Biochemist: The target is a transcriptional regulator, or possibly one domain of it: MALTRDFTETINARVEKDSQFTIALLDEAIFLFLNGEPETARLILRDIVNATVGFEQLAIETSKPSKSLHRMLSAKGNPTMDNLTAILNVLRKKLNIDINVQTTVISS

The starting nanobody, numbered sequentially along its chain, is: EVQLVESGGGLVQAGGSLRLSCAASGSIFSKSVLGWYRQAPGKQRVVVASILTGGTPIYSNSVKGRFTISRDNAKNTVYLQMNSLKPEDTAVYYCWLYDRDRNFYWGQGTQVTVSS

Predicted starting complex, target first:
């Protein structure tokens, strides 16, 4: 039997004690961007922001209004690459991680 | 409805091995992030391993090199192979699933006890 919990509540509990869950979801969001699913990726990033730095602190660190950042990470958002990169950089620094990408050739 | 059923827990001597399985119901498995967390008595839950939709595994430092997570999308099952077990690994182990709609689920857990 599985129990459903609110995503934000679950991530907050994990981030305070073990950031591996948040790191897995950040990696999933990046995977989705690279594989053509940016709407889901933006929504995952929004949840990560809410669970880690919050939009008020994100606004300070990116020098963008909080309302604009919310809109960028919405289902209908369309952030510029510079804005997306700035958001990812804040999260990378907050989580104290390096992001590494490997590309493999699909075998026939 | 999503159901997660863990199995494979038990009592094992330090240095031994166990393989946990988690069978998930439903067609959302292949599009879900899966993982395992554990909770020892009196401690908070901690994530030990996860596996992304693309198959990339991620491990906590405490289990890296000893545990291996894998998924079999045809059987809707995620596995945790636990080797070189230590008494510190004693906990209830829960599988978890994060689906395409960003819902989070976990099972009832399976007890792992590692005696010294």
């Amino acid at each position: 039997m599985a129990l459903t919990r609110d995503f934000t509540e679950t991530i907050n509990a994990r981030v305070e004690k073990d950031s591996q869950f948040t790191i897995a979801l950040l990696d999933e969001a990046i995977f989705l961007f690279l594989n053509g699913e940016p709407e889901t990726a933006r929504l995952i990033l929004r949840d990560i922001v809410n669970a880690t730095v919050g939009f008020e602190q994100l606004a300070i660190e990116t020098s963008k209004p909080s309302k604009s950042l919310h809109r960028m990470l919405s289902a209908k958002g369309n952030p510029t690459m510079d804005n997306l990169t700035a958001i990812l950089n804040v999260l990378r620094k907050k989580l104290n991680i390096d992001i590494n990408v490997q590309t493999t050739v699909i075998s026939s | 409805e999503v159901q997660l059923v863990e199995s494979g827990g038990g009592l094992v001597q330090a240095g031994g091995s166990l393989r946990l399985s988690c069978a998930a119901s439903g067609s959302i498995f292949s599009k879900s992030v899966l993982g395992w967390y554990r909770q020892a008595p009196g401690k908070q839950r901690v994530v030990v391993a996860s596996i992304l939709t693309g198959g990339t595994p991620i491990y906590s430092n405490s289990v890296k090199g000893r545990f291996t997570i894998s998924r079999d999308n045809a059987k809707n099952t995620v596995y945790l192979q636990m080797n070189s077990l230590k008494p510190e690994d004693t906990a209830v182990y829960y599988c978890w699933l994060y689906d395409r709609d960003r819902n989070f689920y976990w099972g009832q857990g399976t007890q792992v006890t590692v005696s010294s």

Structural biologist: Every structure and binding effect discussed here is inferred by computation, not observed.

Biochemist: The first trial is P57L, in the binder's CDR2, where the proline has no stable contact with the target. What happens?

Structural biologist: Predicted affinity is essentially unchanged. Leucine makes no lasting contact either, so the extra hydrophobic surface presumably goes unused. The starting sequence remains the working design.

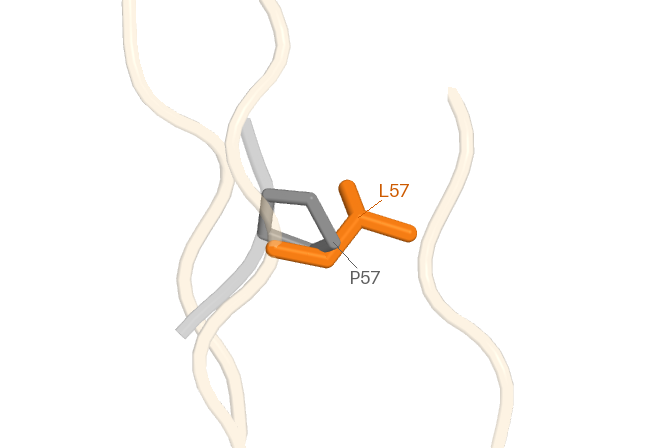
P57L, with no target residue near enough to draw; close-ups show old side chains in gray, new ones in orange and target residues in blue. Each close-up shows one of several predicted models, with close polar atoms joined by dashes; only those that persist from model to model count as bonds in the text.

Biochemist: What about R100L/F104L in CDR3? R100 forms a salt bridge with the target's E37, and F104 lies against its T10 and F21.

Structural biologist: Predicted affinity is lower, and the pair is dropped. The variant cannot be placed reliably on the target, so there are no new contacts to read. Losing a charge pair could be costly, but this trial cannot separate the two substitutions.

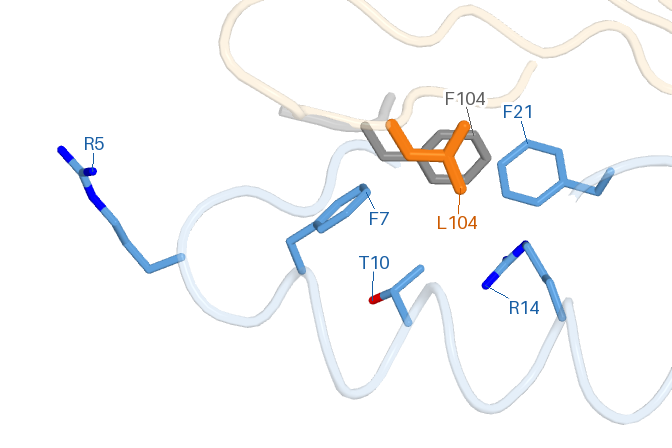
F104L beside target residues R5, F7, T10, R14 and F21.

Biochemist: Next is G54L/Y98V. G54, in CDR2, grazes the target's F31, while Y98, in CDR3, rests on its F7, L25 and I44.

Structural biologist: This gives lower predicted affinity, and the binding arrangement is uncertain. Valine may be too short to cover the hydrophobic patch beneath the tyrosine, or leucine may crowd a turn that suits glycine. Neither is kept.

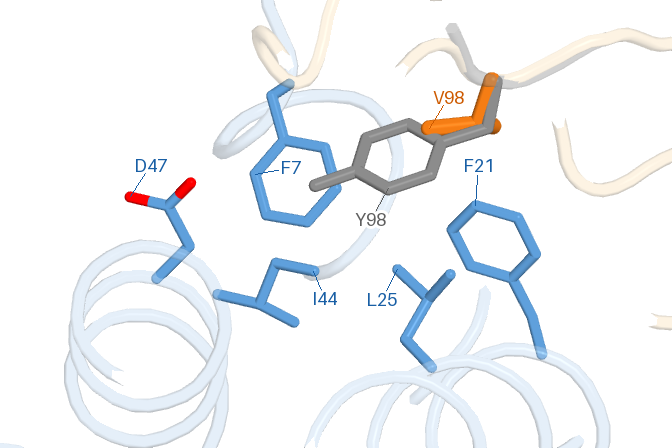
Y98V, overlaid on the earlier design's pose, with target residues F7, F21, L25, I44 and D47.

Biochemist: And T56S? That CDR2 threonine makes no persistent contact with the target.

Structural biologist: Predicted affinity is higher, so T56S enters the working design. Serine keeps the hydroxyl and sheds a methyl group, but it has no regular partner on the target either. The contacts don't explain the gain.

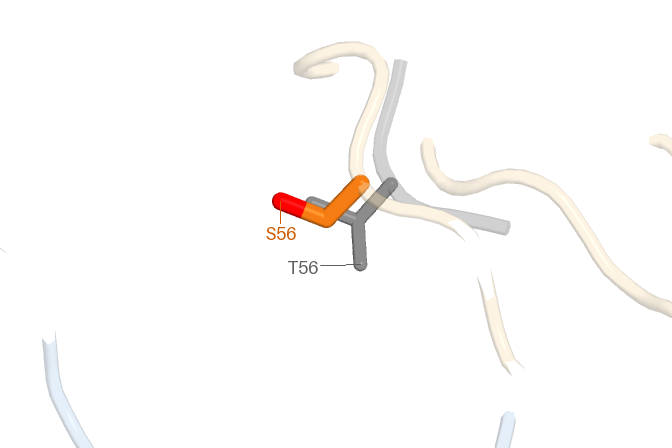
T56S, with no target residue close enough to be drawn.

Biochemist: How does W96F/Y105I fare? In CDR3, W96 sits against the target's F21, and Y105 against A2 and T4 near the target's N-terminus.

Structural biologist: The variant has lower predicted affinity and is set aside. F96 still meets F21, but I105 only brushes the target's L3 and T4. Both side chains are smaller than before, so reduced coverage is a plausible cause, though I can't assign it to one position.

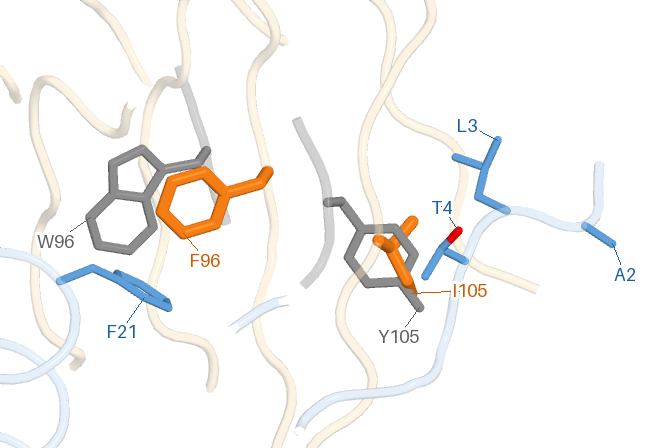
Y105I and W96F with target residues A2, L3, T4 and F21.

Biochemist: Then V33L/F104L. V33, in CDR1, touches the target's E28, and F104 still lies on its T10 and F21.

Structural biologist: Predicted affinity comes out higher, and both substitutions join the working design. L33 reaches the target's A24 as well as E28. L104 keeps F21 but gives up T10, and the binder's Y98 picks up the target's I11. The longer side chain at 33 may fill space against the helix, although the credit belongs to the pair.

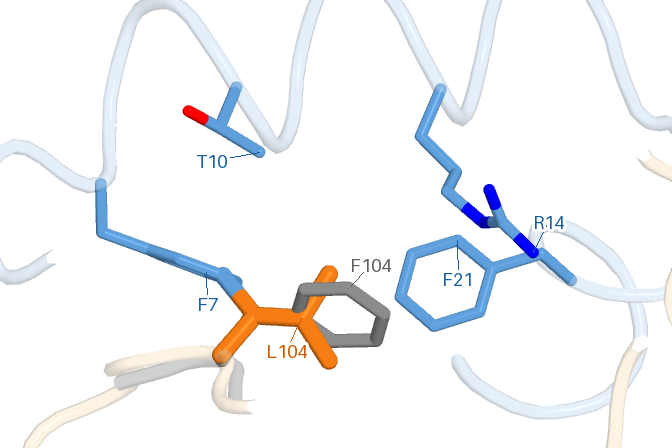
F104L with target residues F7, T10, R14 and F21.

Biochemist: What does R100L do by itself? The arginine is still paired with the target's E37.

Structural biologist: It leaves predicted affinity lower, so arginine stays. Leucine settles against the target's L32 and T40, but the salt bridge is gone, and the binder's L33 loses touch with the target's E28. The new packing apparently doesn't make up for the charge pair.

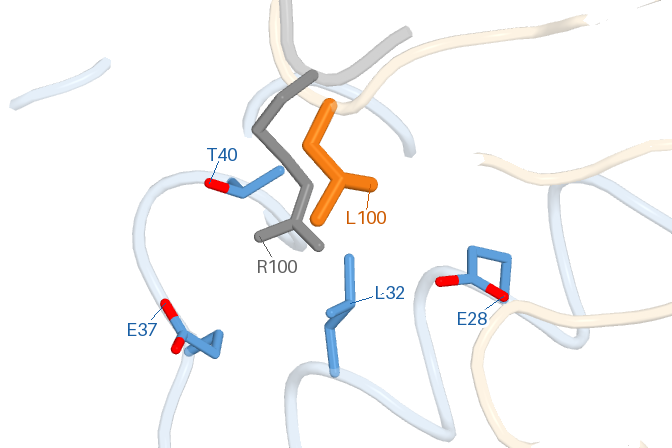
R100L with target residues E28, L32, E37 and T40.

Biochemist: Now G54V/R100K, changing the glycine that skims the target's F31 and the arginine that pairs with its E37.

Structural biologist: Predicted affinity is much lower, with no trustworthy model of the complex, so neither is adopted. A branched valine could strain the CDR2 turn, and lysine could miss E37. Both variants that replace G54 fare poorly, but each carries a second substitution.

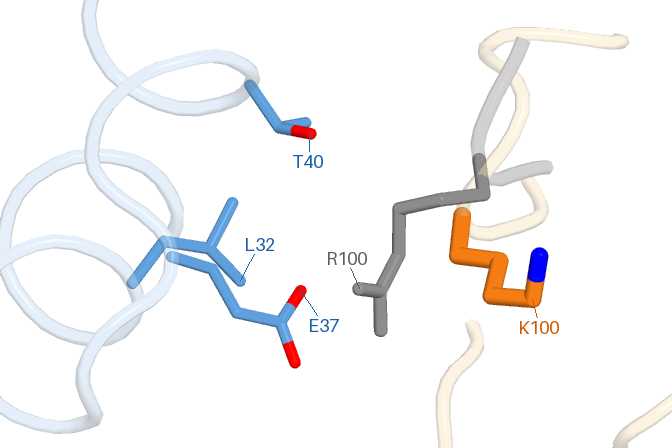
R100K with target residues L32, E37 and T40.

Biochemist: What of L33Y/N103D? L33 contacts the target's A24 and E28, and N103, in CDR3, only just reaches its F7.

Structural biologist: The pair has much lower predicted affinity and is discarded. Its position on the target is unresolved, so I can only suggest causes. Tyrosine may be too bulky at 33, or aspartate may bring an unwelcome charge near a hydrophobic surface.

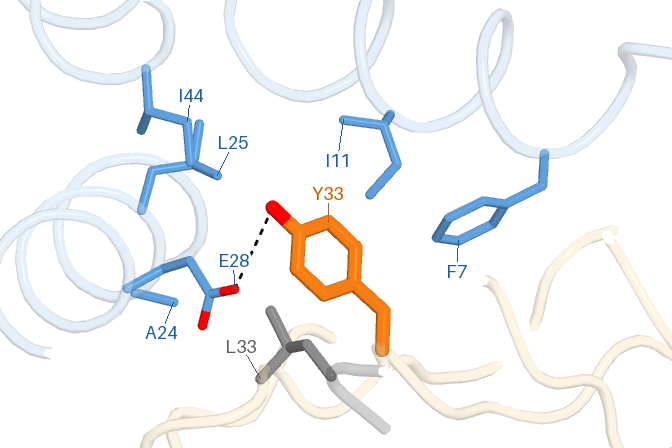
L33Y with target residues F7, I11, A24, L25, E28 and I44.

Biochemist: And R100K alone, at the salt bridge to the target's E37?

Structural biologist: Predicted affinity is lower, and the working design keeps arginine. Lysine makes only glancing contact with the target's T40 and forms no bridge to E37. Positive charge alone seems insufficient: arginine's greater reach and its broad guanidinium group probably make the pairing possible.

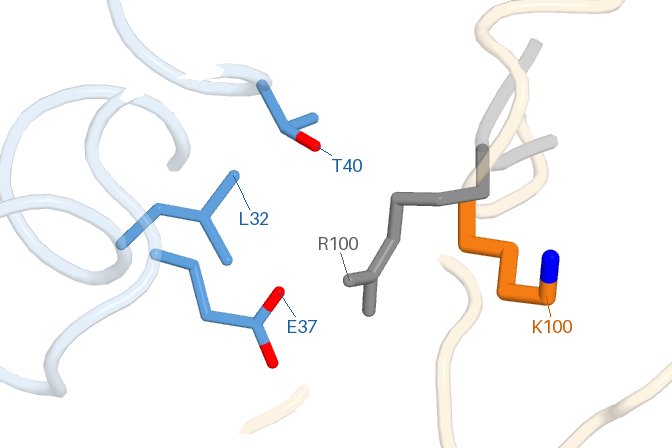
R100K with target residues L32, E37 and T40.

Biochemist: Next comes R100S/R102K/L104I, all in CDR3. R100 pairs with the target's E37, and L104 touches its F21. R102 lies along the target's L43 and I44 and bridges to D47, close to the like-charged R46.

Structural biologist: Much lower predicted affinity rules this set out. The binder adopts a different pose, in which S100 has no stable partner. K102 still bridges to D47 but leaves L43 and I44, while I104 stays on F21. Removing both arginines may free the loop from anchors that set the binder's orientation.

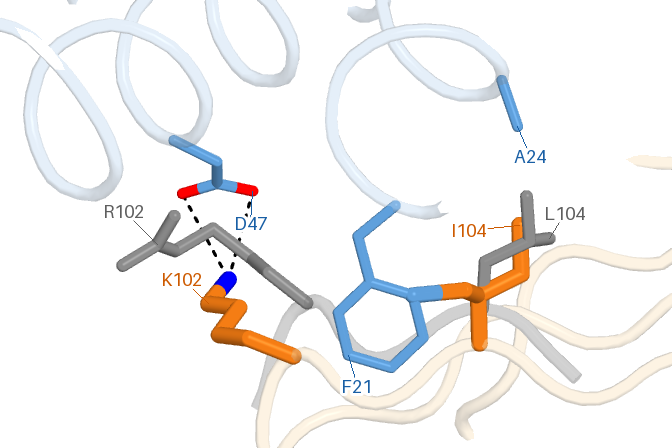
R102K and L104I with target residues F21, A24 and D47, the old binder overlaid on the new pose.

Biochemist: What about L52Y in CDR2? In the working design, that leucine rests on the target's D27 and E28.

Structural biologist: Predicted affinity is much lower, so tyrosine is not retained. It touches D27 and E28 and adds the target's F31, while the binder's neighboring T53 stops packing against E28. The large ring may disturb how the loop sits on the helix. Reaching more residues need not mean fitting better.

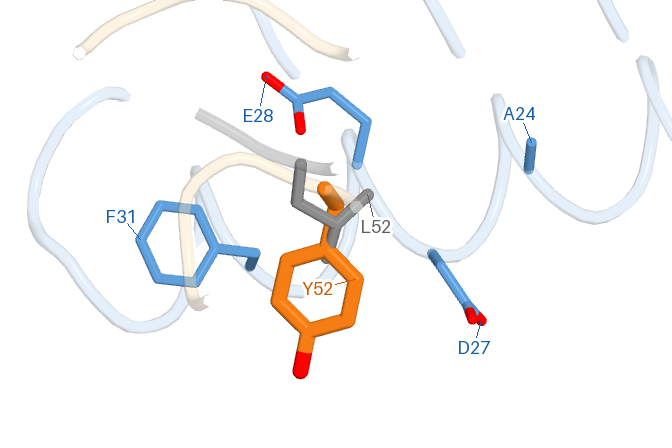
L52Y with target residues A24, D27, E28 and F31.

Biochemist: Then I28N/L52P/P57L. The binder's I28, in CDR1, and P57 have no consistent target contacts, and L52 lies on the target's D27 and E28.

Structural biologist: Here predicted affinity is much higher, and all three go into the working design. N28 and L57 still lack partners, and P52 touches only D27. Around them, S56 gains a hydrogen bond to the target's D27, I58 reaches its I23, and R100 its L32. T53 no longer packs on the target's E28, nor S60 on its Q20.

Proline may shape CDR2 so that its neighbors fit better. P57L alone was neutral earlier, which points toward the other two substitutions, but neither is isolated.

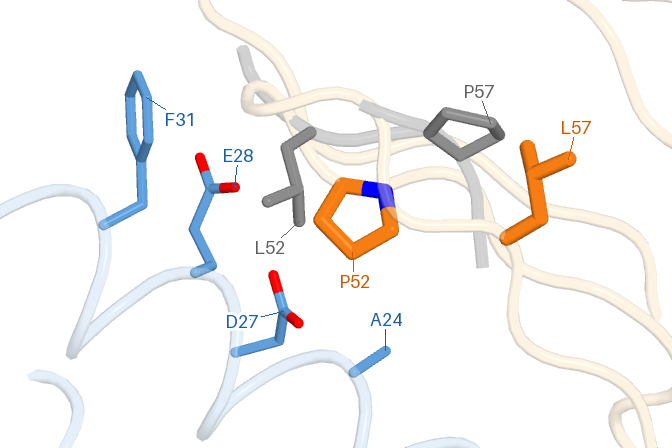
L52P and P57L with target residues A24, D27, E28 and F31.

Biochemist: How about L33I/P52L/S56R? L33 now touches the target's A24, L25 and E28. P52 rests on its D27, to which S56 hydrogen-bonds.

Structural biologist: The result is much lower predicted affinity, and the working design stands. I33 keeps only E28, L52 touches A24 and D27, and R56 forms a salt bridge with D27. T53 shifts from the target's F31 to E28, while I58 loses I23 and R100 loses L32. The new charge pair apparently cannot offset the altered packing, much of which reverses the previous trial's changes.

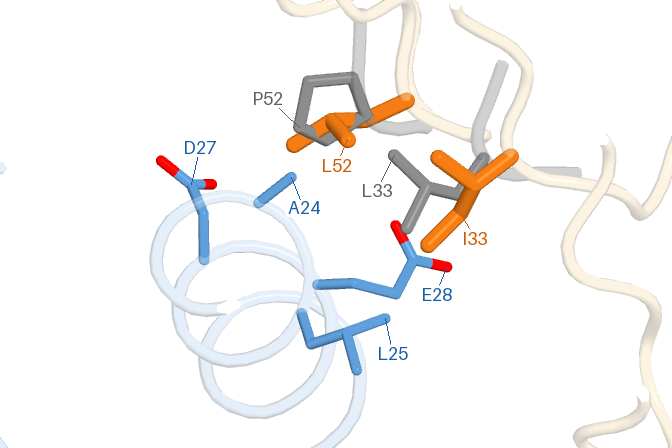
L33I and P52L with target residues A24, L25, D27 and E28.

Biochemist: And P52I/L104D/Y105L? P52 meets the target's D27, L104 its F7 and F21, and Y105 its A2 and T4.

Structural biologist: Predicted affinity is much lower, no dependable pose emerges, and none is carried forward. Burying aspartate between two phenylalanines would be costly, because it gives up water without gaining a polar partner. Losing the proline or the tyrosine may also contribute.

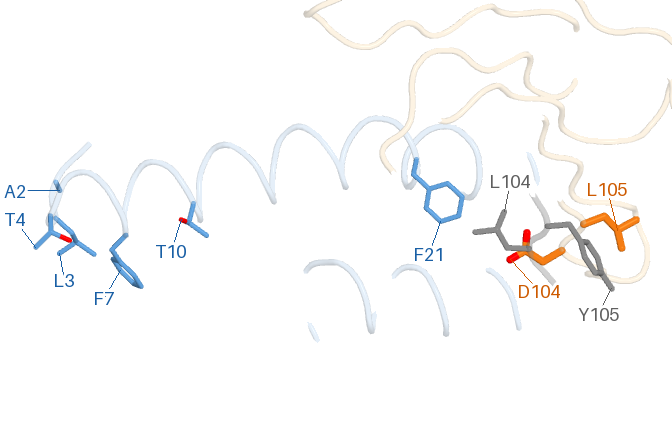
L104D and Y105L with target residues A2, L3, T4, F7, T10 and F21.

Biochemist: What happens with L33V/P52L/T53S? L33 covers the target's A24, L25 and E28, and P52 its D27. T53 touches the target's F31 and hydrogen-bonds to its E28, including through the backbone.

Structural biologist: This set also has much lower predicted affinity and is rejected. V33 reaches only E28, and L52 touches A24 and D27. S53 preserves the hydrogen bonds but loses F31, presumably for lack of threonine's methyl group. The binder's Y98 gains a hydrogen bond to the target's D47, but S56 loses its bond to D27, and the framework's R45 leaves the target's R14. As with L33I/P52L/S56R, shorter reach at 33 and loss of the proline are plausible causes.

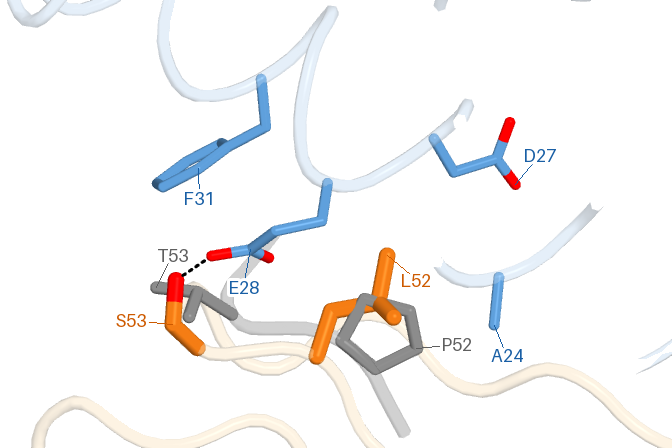
P52L and T53S with target residues A24, D27, E28 and F31.

Biochemist: And L33M, replacing the leucine that sits on the target's A24, L25 and E28?

Structural biologist: Predicted affinity is about the same, so leucine stays. Methionine covers the same three residues, while the binder's P52 adds the target's A24 and S60 regains its Q20. Either side chain seems long and adaptable enough for this spot.

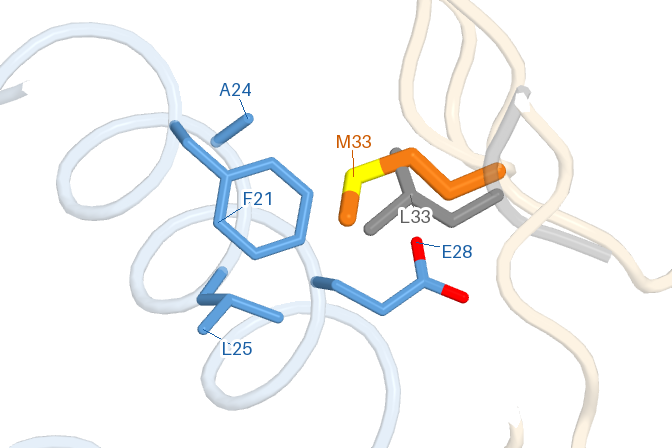
L33M with target residues F21, A24, L25 and E28.

Biochemist: Which design is best overall?

Structural biologist: The one carrying I28N/V33L/L52P/T56S/P57L/F104L, with much higher predicted affinity than the start and a confidently modelled interface. Its sequence is: EVQLVESGGGLVQAGGSLRLSCAASGSNFSKSLLGWYRQAPGKQRVVVASIPTGGSLIYSNSVKGRFTISRDNAKNTVYLQMNSLKPEDTAVYYCWLYDRDRNLYWGQGTQVTVSS

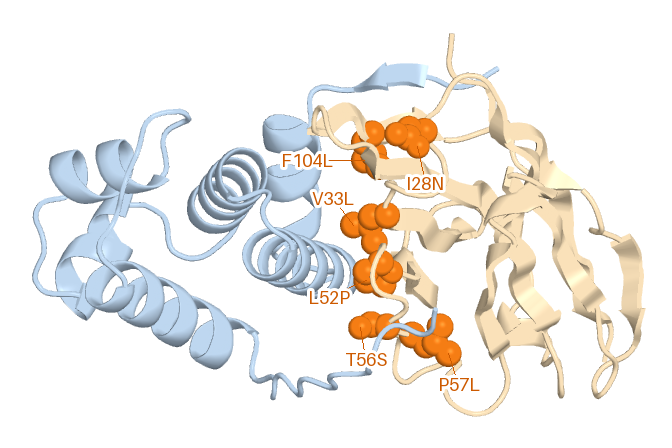
The whole final complex, with the target in pale blue, the binder in pale orange and side chains that differ from the start as orange spheres.

Biochemist: So what does this target want from a binder?

Structural biologist: The predictions favor hydrophobic coverage of its F7, F21, L25 and I44, supplied by the binder's W96, Y98 and L104, with Y105 lying on the target's N-terminus. At binder position 33, they favor leucine or methionine against the target's A24, L25 and E28.

Acidic residues nearby call for long, positive side chains. The binder's R100 bridges to the target's E37 and, in the final model, E28; neither leucine nor lysine matches it. R102 pairs with the target's D47 while packing along L43 and I44.

In CDR2, the favored combination is a compact P52, with T53 and S56 hydrogen-bonding to the target's E28 and D27, and I58 lying on the same helix. The framework's Q44, R45, V47 and W106 also make contact, but no trial varies them.

The clearest things to avoid are tyrosine at 52 and replacing R100. Less certainly, since they appear only in combinations, the predictions disfavor replacing G54, shrinking the CDR3 aromatics at 96, 98 and 105, putting valine, isoleucine or tyrosine at 33, and placing aspartate at 103 or 104, beside the target's hydrophobic patch.